# Substitutions in a minibinder against UDP-glucose 4-epimerase

The target, bacterial UDP-glucose 4-epimerase: MRIALTGGAGFIGSHVAEAYLRAGHEVLIVDNLSTGQRANVPEGAELVRMDVTDPGLVELFTERRIEVVNHHAAQVSVSVSVADPLRDARDNVLGSLNVYEAARRSGVRRIILASSGGTVYGEVTDGPATEESPVQPFSPYGAAKVAAEQYLLAYSRLYGIEAVVLRYTNVYGPRQNPVAEAGVVAIFASCLLRGQQPTVYGDGEQTRDYVYVEDVAEANVLALQPHARGIYNCCTGRETSVNALLRMLQELLGSVQPPRFAPLRPGEIRRSVCSYARIARELGWFPRTPLPEGLQRTVKAFRSLQCCS

The starting binder: GRERYTEPFPMEADDGSLYIFEVTYEGDKVYELKVYKIIPPKEGERRARELTEEEIERAPEEIRRKAEEFRNQ

The predicted pose of the binder on its target:
């Protein structure tokens, strides 16, 4: 299939692009390179440098005969969304809507949206959040993701576009960018490799559900199947505290320096965990990469970059 | 509502076939168990198909034992 992948030069998007190429698909990456990097673009994918808010998207999708849109382009920082919610909404709400409108007008059959199970459900108080759990985002970023989901589902009902929403939890792996405020795994791994003291915000007992990026990329391949429809959590169902995560990385890197503790950041959720029961049942997907193995692979990738300049 | 939640448990049988035990808990007890087999790519689209009780009885021994283990929890 001919797939337009927005954000394909970014962390998650580049792994999705590689997985689509391995599955025999044609991949057109649309990325403005604000946080995405040309070096992440796999051999065999074409890159078009363009912002997803660009009105020229419809002409691009039409001329390239795009059949599927995979939408990963986003402003990805919760803290940026708190500091500048209008910028966040422009990129994440209006940008998504422009993508859906371009897809509709060009005759795209299927849209796959990268959403966030880590932010749309808000604070999890009982068992893992399911796709039937209420959405109660605690940040402009989470609110924008909910809006993007609802616009996509409305486009599906109005125009018959096949819609898949993948709600990721905390995705980690190679190419995660520690500078772009992406994730604590990248920040800790980079920090420890430089021999620096890591910072833990709050008491470190807050928990997240860490899912390996190659498992997420496989979910995006399975989302191309005709029976894949609606909202799926893409996650592990396992909670890991920040303290436990840091200890695992320190063991891998031989670090013994205790962390520095800092005050909790605004809008930080205490507990985030989702159930993958639906995507397992409907698409046969499950997380294949245990956290210790995924962290080892991630650290190996970060070491290779540090070693070679 | 009630504190029911569903958790998947993937398991590979000795012959390489893949199964998912979909366990619904009520409190700390198993309320419901459904067993799915993941359809191999060469047989069709990748998905999980719920097995009947007869199909579970014909599944590999380690799958049958795991199903019984969940049912007794």
């Amino acid at each position: 299939m001919r797939i337009a992948l927005t954000g394909g030069a970014g962390f998650i998007g580049s792994h999705v692009a590689e997985a689509y190429l391995r599955a025999g698909h044609e991949v057109l990456i649309v990325d403005n390179l604000s946080t995405g990097q040309r070096a992440n673009v796999p051999e065999g994918a074409e890159l078009v440098r363009m912002d997803v808010t660009d009105p020229g998207l419809v002409e691009l999708f039409t001329e390239r005969r795009i059949e599927v849109v995979n939408h990963h382009a986003a402003q990805v920082s919760v803290s940026v969304s708190v500091a500048d919610p209008l910028r966040d909404a422009r990129d994440n709400v209006l940008g998504s809507l422009n993508v859906y409108e371009a897809a509709r007008r060009s005759g795209v059959r299927r849209i796959i949206l990268a959403s966030s199970g880590g932010t749309v459900y808000g604070e999890v108080t009982d068992g893992p959040a399911t796709e039937e759990s209420p959405v109660q985002p605690f940040s402009p970023y989470g609110a924008a993701k909910v809006a993007a989901e609802q616009y996509l589902l409305a486009y599906s009902r109005l125009y018959g576009i096949e819609a898949v929403v993948l709600r990721y939890t905390n995705v980690y792996g190679p190419r995660q960018n520690p500078v772009a405020e992406a994730g604590v795994v990248a920040i800790f791994a980079s920090c420890l490799l430089r021999g620096q003291q890591p910072t833990v915000y709050g008491d470190g007992e807050q928990t997240r559900d860490y899912v390996y990026v190659e498992d997420v990329a496989e979910a995006n391949v399975l989302a191309l199947q005709p029976h894949a429809r609606g909202i799926y959590n893409c996650c592990t169902g396992r909670e890991t505290s920040v303290n436990a995560l840091l200890r695992m990385l320190q063991e891998l890197l031989g670090s013994v320096q205790p962390p520095r503790f800092a005050p909790l950041r605004p809008g930080e959720i205490r507990r985030s965990v989702c159930s993958y029961a639906r995507i397992a049942r409907e698409l046969g997907w499950f997380p294949r990469t245990p956290l210790p193995e995924g962290l080892q692979r991630t650290v190996k990738a970060f070491r290779s970059l540090q070693c070679c300049s | 509502g009630r504190e029911r939640y569903t958790e998947p448990f993937p398991m590979e049988a000795d012959d390489g076939s893949l199964y998912i035990f979909e366990v619904t808990y009520e409190g700390d007890k198993v309320y419901e168990l459904k067993v799915y087999k993941i359809i191999p790519p060469k047989e069709g689209e990748r998905r999980a198909r719920e097995l009947t009780e007869e199909e579970i009885e014909r599944a590999p021994e380690e799958i049958r034992r795991k199903a019984e283990e969940f049912r007794n929890q």

The target site combines helix residues, including Glu218, Leu222, Ala280 and Arg281, with loop residues such as Gln225, Tyr276, Gly284 and Phe286. The binder has 73 residues, so all higher numbers belong to the target.

All structures and binding changes here are computed, not measured. Each step modifies the parent, the best design up to that point.

## Pro10 to Glu, Arg46 to Asn

Pro10 rests on Phe286, while Arg46 touches Leu222 and hydrogen-bonds to Gln225 and Gly284. How do these substitutions affect binding?

Predicted binding falls sharply, and the binder has no reliable placement. Glutamate probably suits an aromatic neighbor poorly, and asparagine lacks arginine's reach.

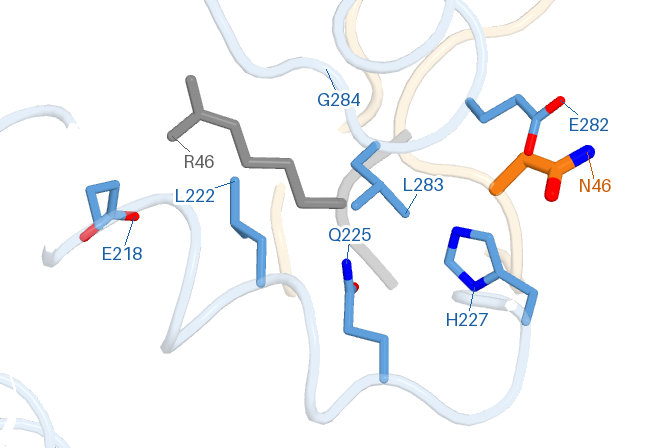
Arg46 to Asn, overlaid on the parent's pose near Leu222, Gln225 and Gly284, with the old side chain gray, the new orange and the target blue. Throughout, dashed lines are the polar contacts of just the one model drawn; the text follows the consensus of the predictions, so the two can differ.

## Tyr36 to Gln, Arg46 to Leu

Tyr36 lies against Arg281, and Arg46 spans Leu222, Gln225 and Gly284. Which way does binding move?

Steeply downward in the prediction, leaving the pose uncertain. Leucine cannot make side-chain hydrogen bonds and glutamine offers less nonpolar surface, so either could be responsible.

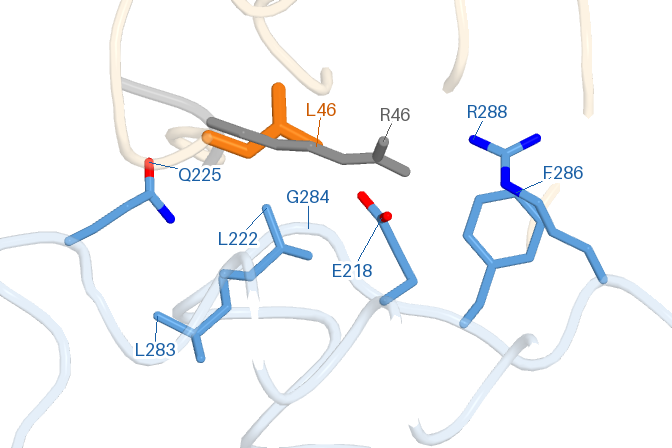
Arg46 to Leu, overlaid on the parent's pose near Leu222, Gln225 and Gly284.

## Leu18 to Ile, Tyr25 to Trp

Leu18 touches Phe286, while Tyr25 has no lasting target contact. Is binding better afterward?

Yes, it is predicted to improve, and this becomes the parent. Ile18 keeps the Phe286 contact and Trp25 makes none. Arg46 settles against Gly284 as Ile20 loosens from Ala280. Isoleucine's branching may favor the strand, but the contacts leave the gain unexplained.

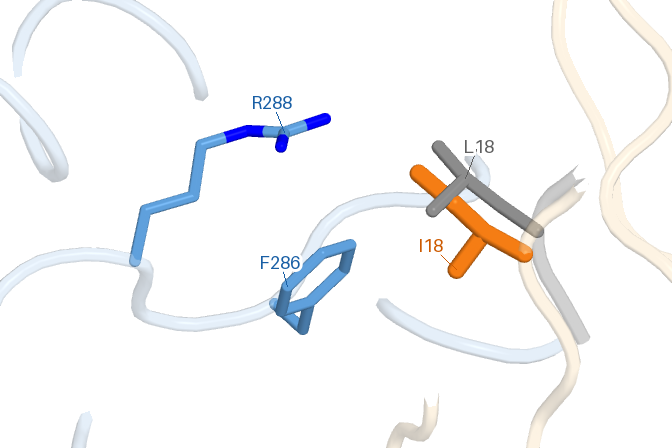
Leu18 to Ile, beside Phe286 and Arg288.

## Ile20 to Val, Glu22 to Asp

Ile20 grazes Ala280 and Phe286, and Glu22 forms a salt bridge with Arg281. Is shortening both worthwhile?

Probably not: a large loss is predicted, with no dependable pose. Aspartate keeps the charge but may fall short of Arg281, while valine may leave a gap.

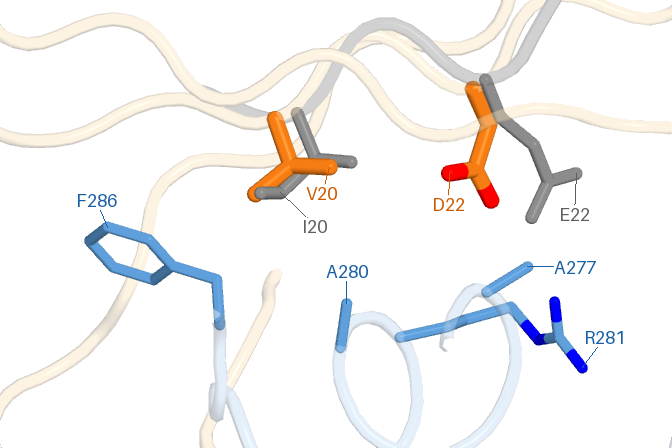
Ile20 to Val and Glu22 to Asp, near Ala280, Arg281 and Phe286.

## Ile38 to Val, Arg46 to Tyr

Ile38 covers Gly284 and Phe286, and in this parent Arg46 also forms a salt bridge with Glu218. Does this version improve on the parent?

No, modelled binding declines greatly, and the binder's position is unresolved. Tyrosine cannot supply the positive charge, and valine may cover less of the loop.

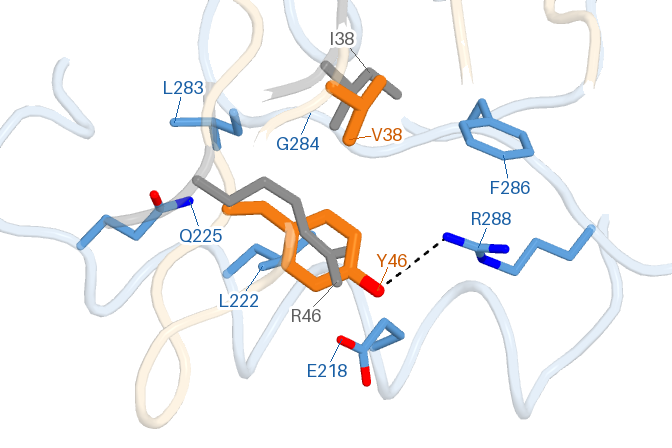
Ile38 to Val and Arg46 to Tyr, near Glu218, Gly284 and Phe286.

## Glu45 to Gln, Arg47 to Asn, Ala48 to Gln

Glu45 and Arg47 touch His227. Ala48 sits against Arg281, sharing a backbone hydrogen bond. Would these substitutions make binding worse or better?

Much worse, by prediction, and no trustworthy pose emerges. Changing three positions may disturb how this strand meets the target, though none can be singled out.

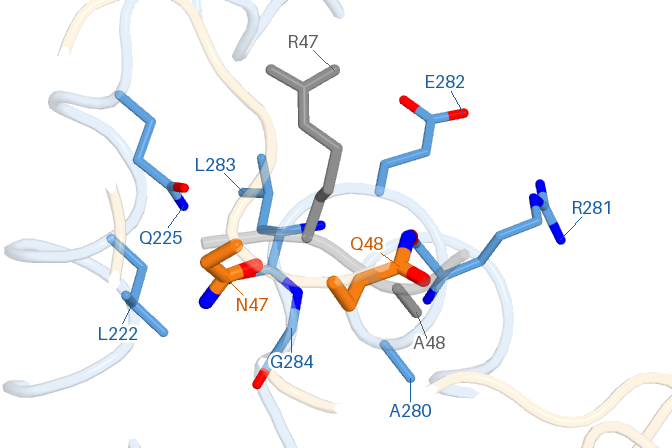
Arg47 to Asn and Ala48 to Gln, near Gln225, Arg281 and Gly284.

## Tyr5 to Phe, Pro10 to Ala, Ala48 to Glu

The original residues touch Pro128, Phe286 and Arg281, respectively. What is the impact of replacing them?

Computed binding weakens greatly, with no settled arrangement. Placing glutamate near arginine does not rescue this combination. Position 48 may prefer a compact nonpolar group, and Ala10 may cover too little of Phe286.

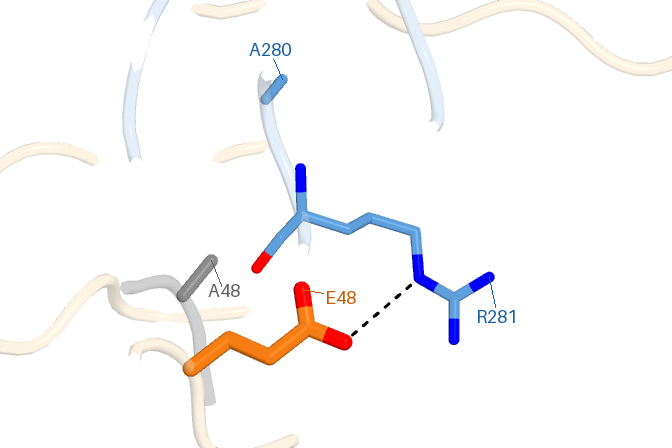
Ala48 to Glu, beside Ala280 and Arg281.

## Pro10 to His, Glu45 to Ile

Pro10 contacts Phe286, and Glu45 contacts His227. In which direction does binding go?

Upward, in the prediction, giving a new parent. His10 hydrogen-bonds to Tyr276 and touches Phe286 and Pro287, while Ile45 meets Pro226 and His227. Ile20 regains Ala280. Broader contact at either substituted position could explain the gain.

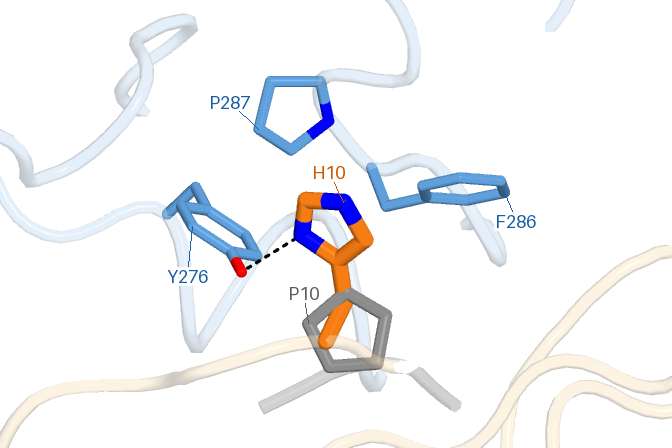
Pro10 to His, among Tyr276, Phe286 and Pro287.

## Phe9 to Val, Arg47 to Leu

Phe9 leans on Arg238, and Arg47 skims the stretch from Ala280 to Gly284. Is binding better or not?

It is predicted to be worse. Val9 only brushes Tyr276, Leu47 remains peripheral, and contacts from Glu7 to Pro128 and Ile45 to Pro226 disappear. Losing an aromatic ring against arginine is one plausible cause.

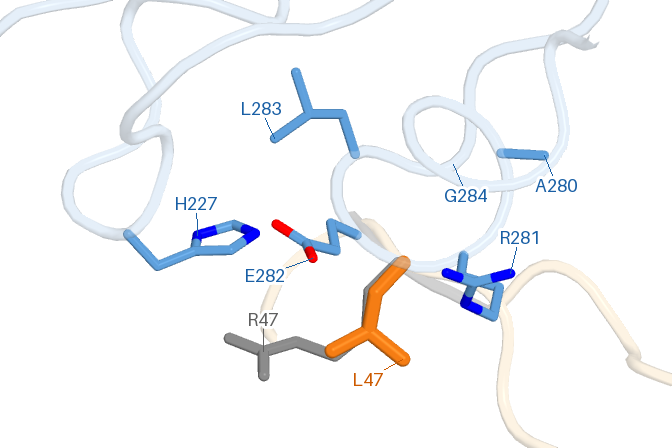
Arg47 to Leu, near His227 and the stretch from Ala280 to Gly284.

## His10 to Pro, Ala48 to Val

His10 engages Tyr276, Phe286 and Pro287, while Ala48 touches and hydrogen-bonds to Arg281. Is this pair worth making?

Probably, yes: a gain is predicted, and the pair is carried forward. Pro10 keeps only Phe286, and Val48 touches Arg281 without the backbone bond, while Thr6 regains one to Ser275. Valine may fit Arg281's aliphatic stem better, though its contribution is not isolated.

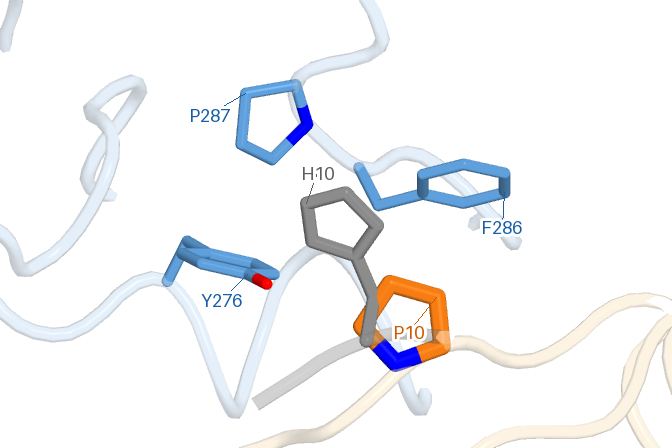
His10 to Pro, beside Tyr276, Phe286 and Pro287.

## Tyr36 to Phe, Lys66 to Arg

Tyr36 rests against Arg281, and Lys66 makes no persistent target contact. Has binding improved over the parent?

No, predicted binding is on a par, so the parent stays. Phe36 still meets Arg281 and Arg66 stays clear, while Tyr5 and Thr6 lose contacts. The hydroxyl at position 36 appears dispensable.

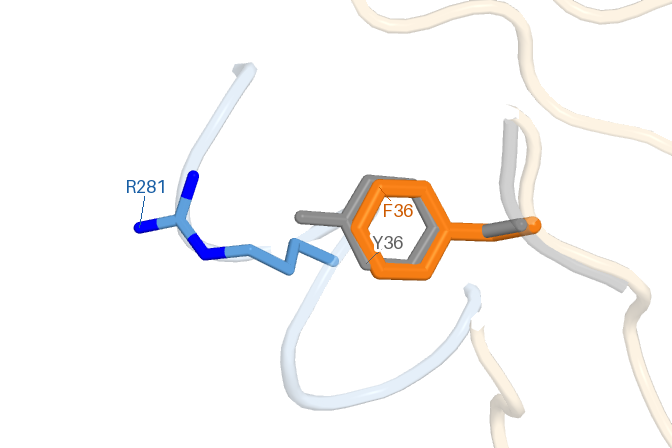
Tyr36 to Phe, beside Arg281.

## Tyr5 to Ile, Met11 to Gln

Tyr5 touches Pro128, whereas Met11 has no regular target partner. Would binding be worse or better?

Neither, as modelled, and the parent is kept. Ile5 touches Gly127 instead, Gln11 gains no partner, and Thr6 loses its bond to Ser275. This edge of the interface seems adaptable.

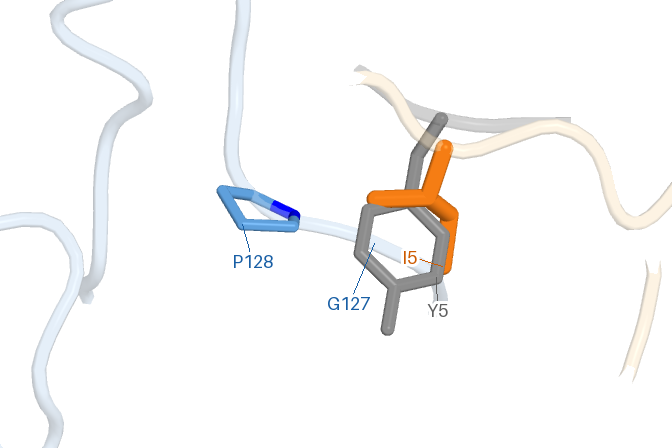
Tyr5 to Ile, near Gly127 and Pro128.

## Tyr5 to Ile, Pro41 to Leu, Glu43 to Pro

Of these three, only Tyr5 consistently touches the target, at Pro128. What happens to binding strength?

It is predicted to increase, making this the parent. Ile5 just grazes Gly127 and Pro128, the other two remain unengaged, and Thr6's bond is lost. The contacts offer no explanation, though Leu41 and Pro43 might reshape the binder's loop.

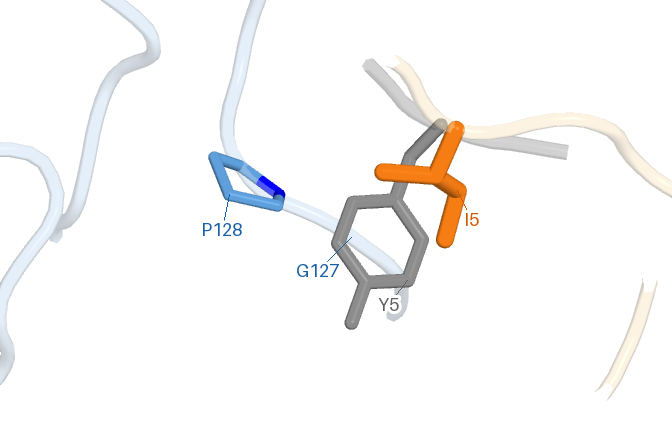
Tyr5 to Ile, with Gly127 and Pro128.

## Ile5 to His, Ile38 to Arg

Ile5 brushes Gly127 and Pro128, while Ile38 lies over Gly284 and Phe286. Where does binding move?

Downward, by prediction. His5 loses touch with the target. Arg38 hydrogen-bonds to the Gly284 backbone but gives up Phe286, suggesting that the new bond may not repay the lost nonpolar contact.

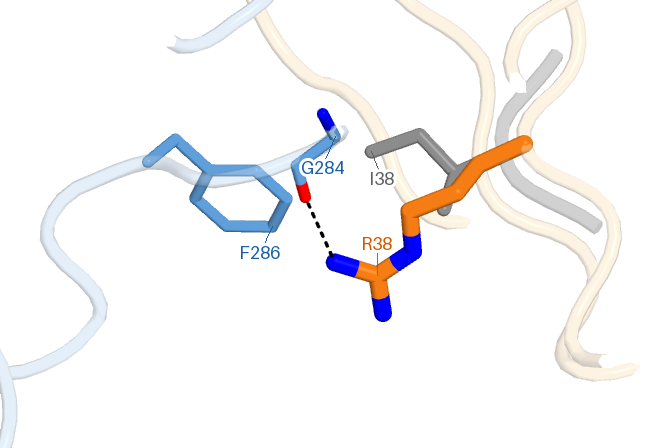
Ile38 to Arg, beside Gly284 and Phe286.

## Tyr36 to Leu, Ile45 to Val

Tyr36 contacts Arg281, and Ile45 now only skims Gln225. Is binding any better?

It is predicted to be about the same, so neither substitution is kept. Leu36 still touches Arg281, and Val45 grazes Leu222 and Gln225. Arg281 gains a salt bridge from Glu50 but also a like-charged neighbor in Lys34. Position 36 apparently needs no aromatic ring.

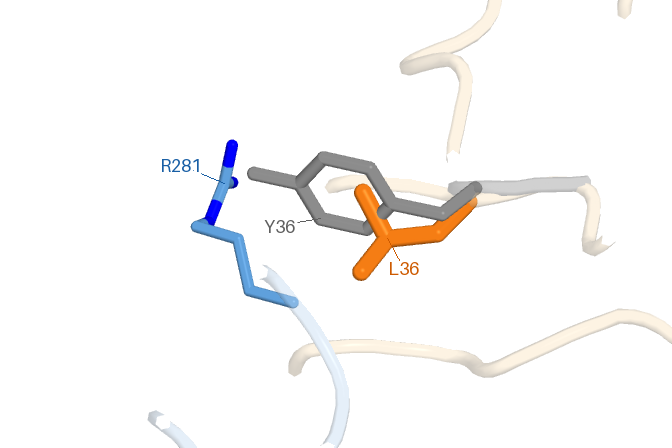
Tyr36 to Leu, beside Arg281.

## What the target asks of a binder

The best design overall carries Ile5, Ile18, Trp25, Leu41, Pro43, Ile45 and Val48, with Pro10 restored. Its predicted binding is far better than at the start, and its interface is confidently modelled.

Its sequence: GRERITEPFPMEADDGSIYIFEVTWEGDKVYELKVYKIIPLKPGIRRVRELTEEEIERAPEEIRRKAEEFRNQ

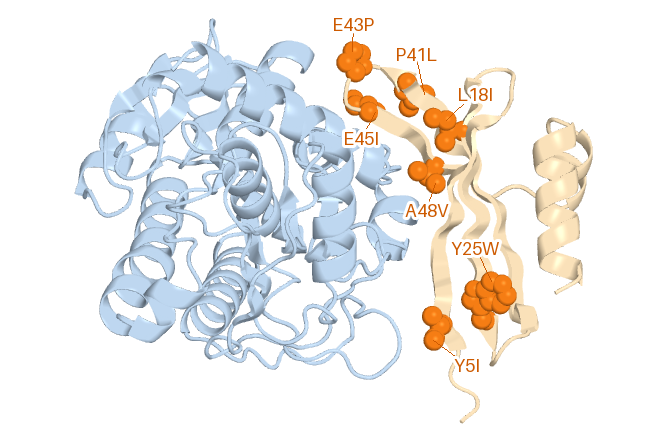
The final complex, with the target pale blue, the binder pale orange and side chains that differ from the start as orange spheres.

The predictions favor nonpolar cover for the target's Phe286, supplied by Pro10, Ile18 and Ile38, although histidine is also accommodated at position 10. Alongside, Pro8 meets Tyr276 and Ala277, and Ile20 meets Ala280. Around Arg281, they favor Glu22 for the salt bridge, compact valine at 48, and tyrosine, phenylalanine or leucine at 36. Arg46 combines reach and charge, pairing with Glu218, lying on Leu222 and hydrogen-bonding to Gln225 and Gly284.

Because substitutions always came in groups, the cautions are inferences. The predictions argue against replacing Arg46, shortening Ile20 and Glu22 together, trading Ile38 for valine or arginine, or putting long polar side chains at position 48.